# Nanobody design against human mitochondrial ribosome-associated GTPase 2

The target was the OBG-type G domain of human mitochondrial ribosome-associated GTPase 2.

Target sequence: AHAGMVGFPNAGKSSLLRAISNARPAVASYPFTTLKPHVGIVHYEGHLQIAVADIPGIIRGAHQNRGLGSAFLRHIERCRFLLFVVDLSQPEPWTQVDDLKYELEMYEKGLSARPHAIVANKIDLPEAQANLSQLRDHLGQEVIVLSALTGENLEQLLLHLKVLYD

Starting nanobody sequence: QLQLVESGGGLVQAGGSMRLSCAASGTKLSYLVGWHRQAPGKQRELVARILGDTTYYDDSVKGRFTISRDNTKNTVYLQMNSLKVEDTAVYYCAAERPSLGGRYARLTEYWGQGTQVTVSS

All structures and binding outcomes here are computed predictions, not measurements.

## The CDR loops along the target's helix and strand

The first candidate carried the binder mutations Leu32→His and Ala105→Asn, and its modelled interaction was weaker than that of its parent, the starting design. In CDR1, Leu32 had rested against Val163 of a target helix. In CDR3, Ala105 had formed backbone-to-backbone hydrogen bonds with target strand residues His43 and Glu45 while touching target Tyr44 and Leu158. The candidate could not be placed reliably on the target, so its contacts were unknown. Polar side chains may have suited these largely nonpolar sites poorly.

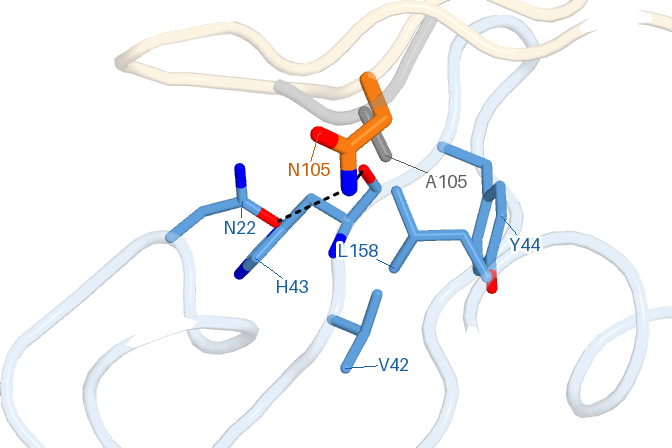
Binder Ala105→Asn near target His43, Tyr44 and Leu158, with the old side chain gray, the new one orange and target residues blue. The close-ups each come from a single predicted structure, whose polar contacts are dashed; the text follows the consensus of the predictions, so the two can differ.

Leu100→Arg with Leu107→Thr, both in CDR3, was disfavored by the calculation. In the parent, Leu100 lay against target Leu154 and Leu158, and Leu107 against target Tyr44 and Lys162. No dependable binding geometry emerged for the candidate. Putting a charge beside two leucines, shrinking a hydrophobic side chain, or both could have been responsible.

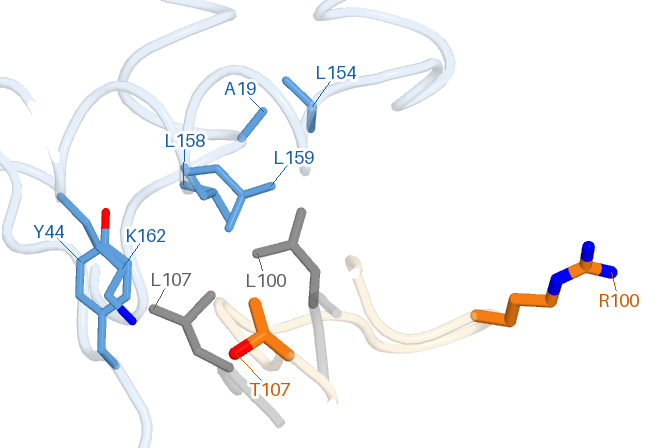
Binder Leu100→Arg and Leu107→Thr with target Tyr44, Leu154, Leu158 and Lys162.

In CDR2, Arg49→Leu and Leu51→Met together weakened the modelled interaction. Arg49 had formed a salt bridge with target Asp166, although it also sat near the like charge of target Lys162. Leu51 had covered Leu159, His160 and Val163 on the target helix. The new complex was too uncertain to read, but leucine cannot form a salt bridge, and flexible methionine may have fitted the helix less well.

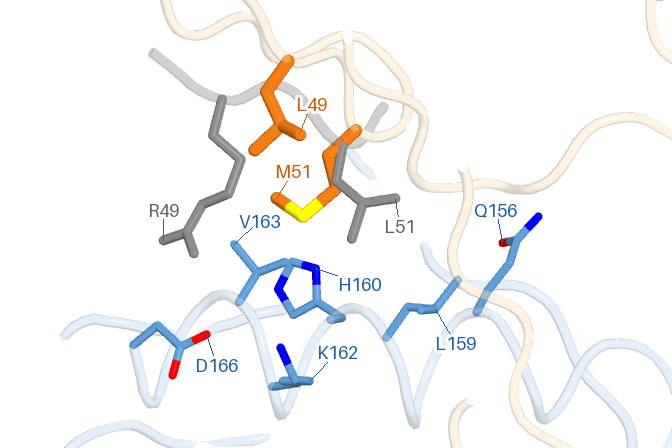
Binder Arg49→Leu and Leu51→Met with target Leu159, His160, Lys162, Val163 and Asp166.

The calculation disfavored the single CDR3 mutation Glu96→Phe. Glu96 had made a salt bridge with target Lys162, whereas the phenylalanine variant had no well-defined position on the target. Possibly the rigid ring could not fit well enough to make up for the lost charge pair.

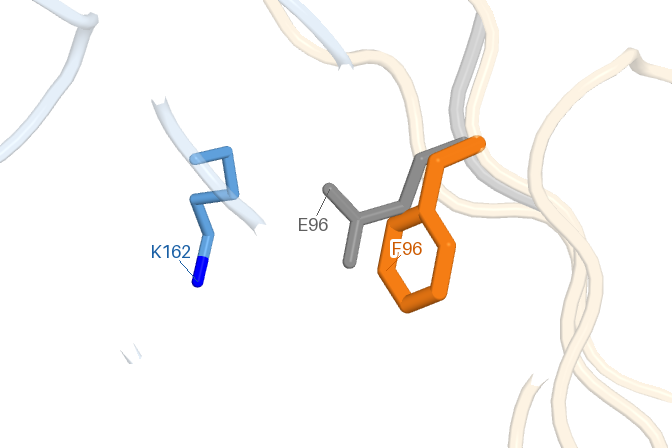
Binder Glu96→Phe beside target Lys162.

With Arg49→Asn and Tyr104→Gln, the modelled interaction became weaker, so the starting design remained the parent. These mutations removed the arginine that paired with target Asp166 and the CDR3 ring that lay on target His43 and Tyr44. No trustworthy arrangement was predicted. Both candidates lacking Arg49 had fared poorly, which suggested a useful role for it, but each carried a second mutation that could equally have been the cause.

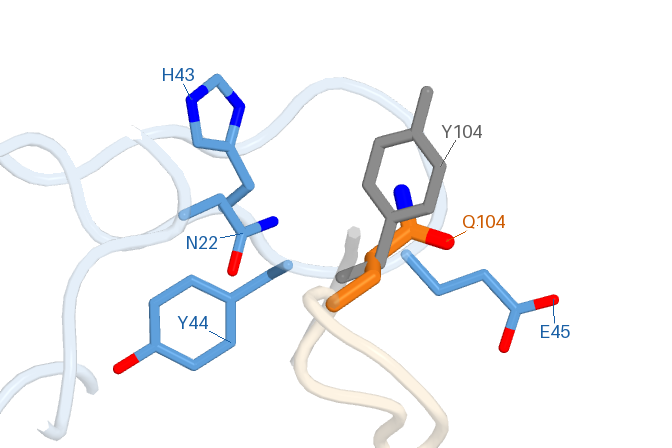
Binder Tyr104→Gln with target Asn22, His43, Tyr44 and Glu45.

## CDR3 beside target Glu45 and Asn22

Arg106→Tyr left the modelled interaction about the same and was not kept. The arginine had both leaned on target Glu45 and formed a salt bridge with it, and tyrosine preserved only the packing. Elsewhere, binder Arg103 settled against target Asn22, while binder Arg49 lost its packing against target Asp166. The charge pair at position 106 therefore appeared dispensable.

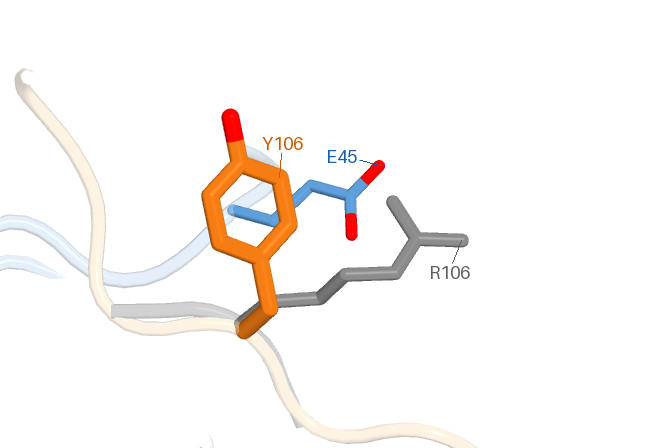
Binder Arg106→Tyr beside target Glu45.

Arg103→Gly strengthened the modelled interaction, and this candidate became the parent. Arg103 had only grazed target Asn22 and His43, whereas Gly103 made a backbone hydrogen bond to Asn22, in a target loop. Glycine can adopt backbone angles that other residues find difficult, which may have let CDR3 turn toward this partner. Removing a side chain can thus create a contact.

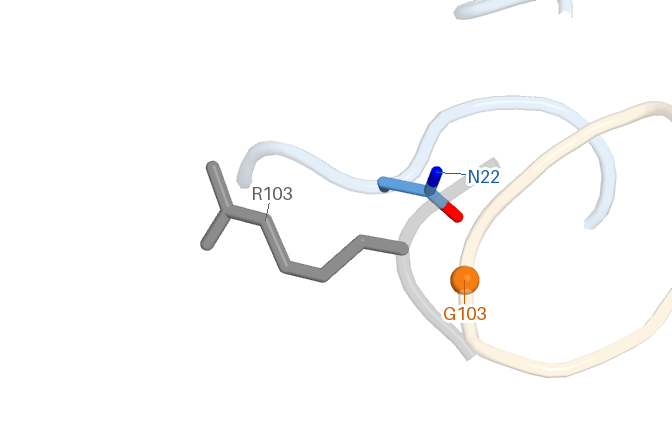
Binder Arg103→Gly beside target Asn22.

## The target helix and nearby loops

The CDR1 mutation Ser30→Leu was neither favored nor disfavored by the calculation, and the parent was retained. The backbone hydrogen bond from Ser30 to Gln156 on the target helix gave way to a glancing contact, and binder Asp53 stopped packing against target Glu142. Neither contact seemed essential in this setting.

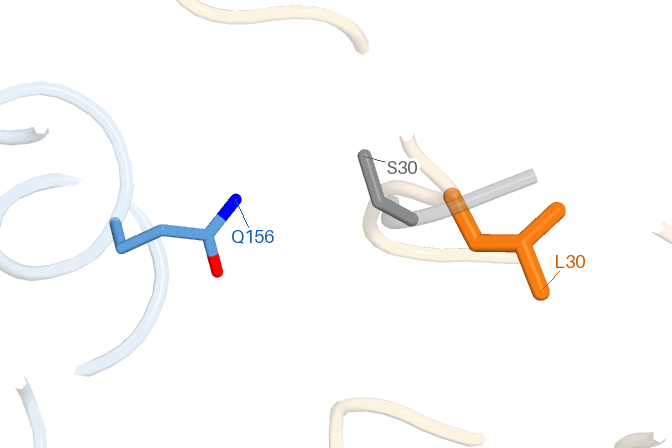
Binder Ser30→Leu beside target Gln156.

Pro98→Val and Tyr104→Ile, both in CDR3, gave a stronger modelled interaction and were carried forward. Pro98 had touched target Glu155 and Leu159, while Val98 sat on target Leu158 and Leu159, a plausibly better match for a nonpolar side chain. Tyr104 contacted target His43 and Glu45 in this parent, and Ile104 kept only Glu45. Binder Ala105 also lost its contact with target Leu158, as did binder Leu107 with target Tyr44. The quality of the packing may have mattered more than its extent, though neither mutation was tested alone.

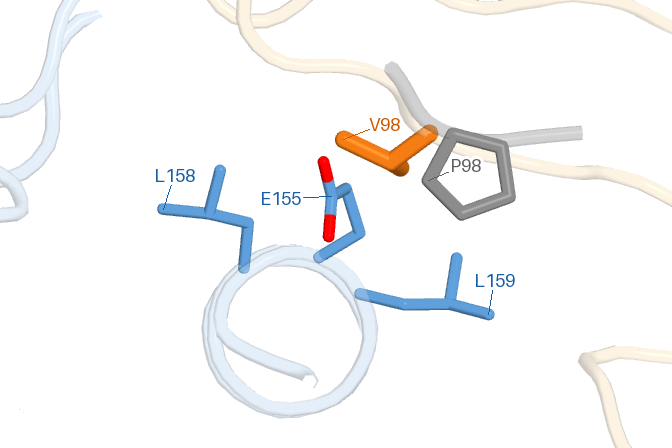
Binder Pro98→Val with target Glu155, Leu158 and Leu159.

Tyr56→Arg in CDR2 was slightly favored by the calculation and entered the parent. The tyrosine had no consistent contact with the target, and the arginine merely brushed target Asp166. Meanwhile, binder Arg49 no longer sat close to target Lys162. A somewhat better arrangement of charges could have accounted for the small gain.

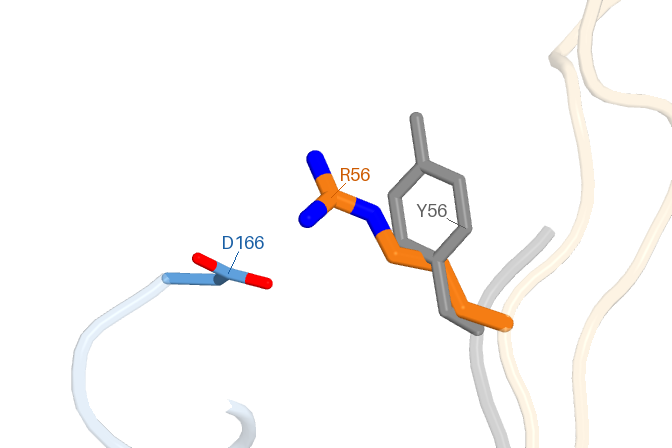
Binder Tyr56→Arg beside target Asp166.

The next candidate combined Asp53→Thr in CDR2 with Glu96→Leu in CDR3, and the modelled interaction grew stronger, making it the new parent. Asp53 had hydrogen-bonded to target Glu142, a loop residue, at the price of bringing two negative charges together. Thr53 maintained hydrogen bonding without that repulsion. Leu96 exchanged the salt bridge with target Lys162 for packing against that lysine and target Leu159.

The effects spread further. Binder Tyr31 gained a hydrogen bond to target Glu142 and contacts with target Gln156 and Leu159, while binder Ser30 lost its bond to target Gln156 and binder Arg49 its salt bridge to target Asp166. The credit could not be divided between the mutations. Still, position 96 evidently did not require a charge here, so phenylalanine's earlier problem may have been its shape.

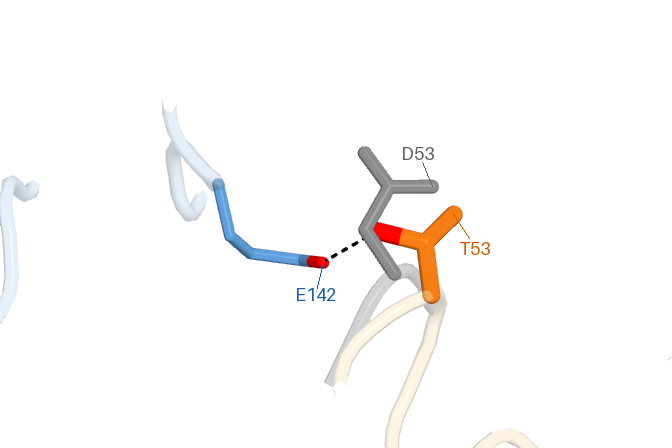
Binder Asp53→Thr beside target Glu142, with the old binder laid onto the new pose.

Ser99→Thr with Gly101→Ser, in CDR3, made the modelled interaction weaker, and the pair was set aside. Neither original residue had a persistent target contact. Thr99 only just reached target Glu155, and Ser101 found no steady partner. Binder Ile104 gained packing with target Tyr44, and binder Arg106 a salt bridge with target Glu45. In CDR1, however, Tyr31 lost its hydrogen bond and packing with target His160, and Leu32 its contact with target Leu159. A change in CDR3 shape may have shifted the binder at the expense of the helix contacts.

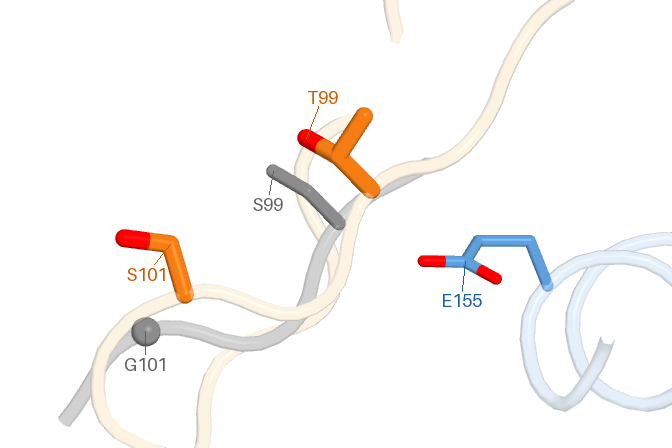
Binder Ser99→Thr and Gly101→Ser with target Glu155.

Lys28→Ile, Ser30→Thr, Ser99→Thr and Thr108→Ile were together favored by the calculation, and all four passed into the parent. In CDR1, Ser30 had been skimming target Leu159, whereas Thr30 lay against target Gln156 and made a backbone hydrogen bond to it. Thr99 again made only marginal contact with target Glu155. Positions 28 in CDR1 and 108 in CDR3 had no steady target contact before or after.

Elsewhere, binder Arg49 recovered its salt bridge with target Asp166, binder Arg56 bonded to that residue's backbone, and binder Ile104 met target Tyr44. Binder Tyr31 gave up its contacts with target Glu142, Gln156 and Leu159. Thr30 made the clearest direct change, but no single mutation could be credited. Ser99→Thr had now appeared in both a favored and a disfavored candidate, leaving its own effect unresolved.

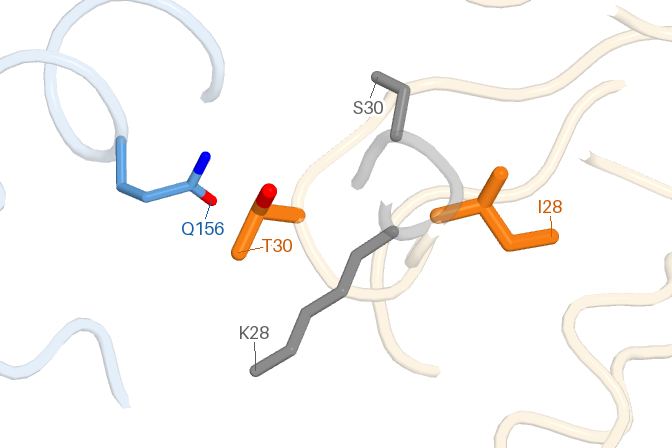
Binder Ser30→Thr and Lys28→Ile with target Gln156, the old binder superimposed on the new pose.

## CDR2 beside target Asp166 and Glu142

Arg56→Asp made no appreciable difference to the modelled interaction, and the parent kept arginine. The hydrogen bond to the backbone of target Asp166 disappeared, Asp56 lightly touched target Val163, and binder Leu100 gained packing against target Glu155. Tolerance of a full charge reversal suggested that the positive charge at position 56 contributed little in this parent.

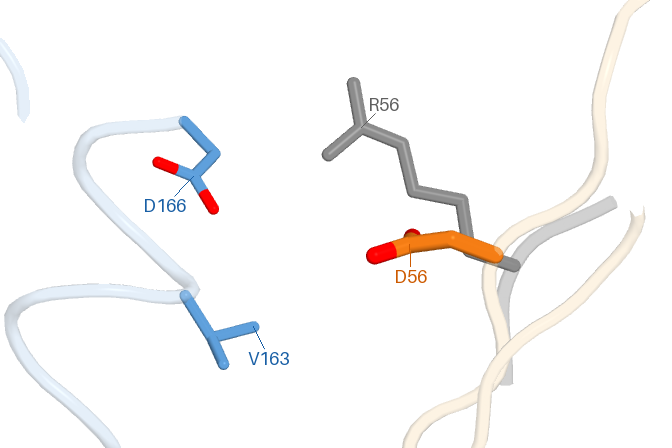
Binder Arg56→Asp with target Val163 and Asp166.

After Thr53→Asn, the modelled interaction was essentially unchanged, and the mutation was not adopted. Both residues made a backbone hydrogen bond to target Glu142, and binder Leu100 again picked up packing with target Glu155. A bond made through the backbone could plausibly accommodate either neutral, polar side chain.

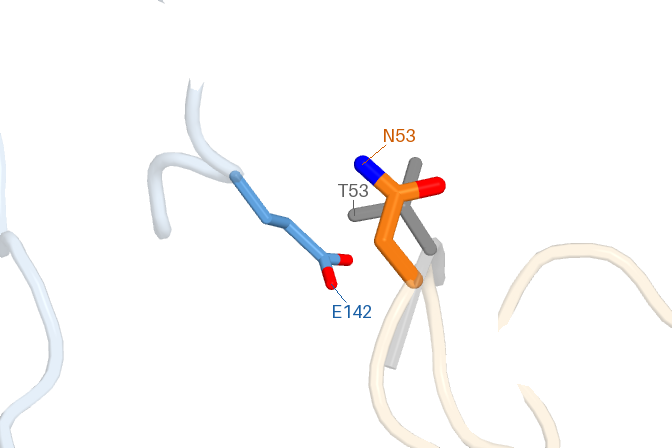
Binder Thr53→Asn beside target Glu142.

## The interface as a whole

The best design overall was the candidate that introduced Lys28→Ile, Ser30→Thr, Ser99→Thr and Thr108→Ile, having inherited Asp53→Thr, Tyr56→Arg, Glu96→Leu, Pro98→Val, Arg103→Gly and Tyr104→Ile. Its modelled interaction was far stronger than the starting design's, and its interface was predicted with confidence.

Final nanobody sequence: QLQLVESGGGLVQAGGSMRLSCAASGTILTYLVGWHRQAPGKQRELVARILGTTTRYDDSVKGRFTISRDNTKNTVYLQMNSLKVEDTAVYYCAALRVTLGGGIARLIEYWGQGTQVTVSS

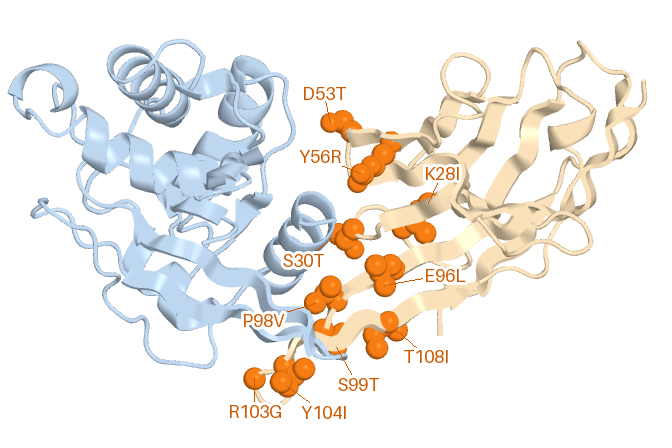
The final complex, with the target pale blue, the binder pale orange and side chains that differ from the start as orange spheres.

Against this target, the predictions favored aliphatic side chains over the helix face formed by target Leu158, Leu159 and Val163. Binder Leu32, Leu51, Leu96, Val98 and Leu100 supplied them, with Thr30 alongside at target Gln156. At the target strand, the favored arrangement had a small Ala105 pairing its backbone with target His43 and Glu45, hydrophobic Ile104 and Leu107 nearby, and Gly103 bonding to target Asn22. That glycine was the clearest gain traced to a single mutation.

At the target's acidic loop residues, the predictions favored a neutral, polar side chain at binder position 53 facing Glu142, and designs that retained binder Arg49 near Asp166. Binder positions 56 and 106 tolerated the loss of their positive charge.

The calculation disfavored phenylalanine at binder position 96. On the less direct evidence of paired mutations, it also argued against polar or charged replacements at binder positions 32, 100, 104, 105 and 107, and against replacing Arg49, Leu51 or Gly101.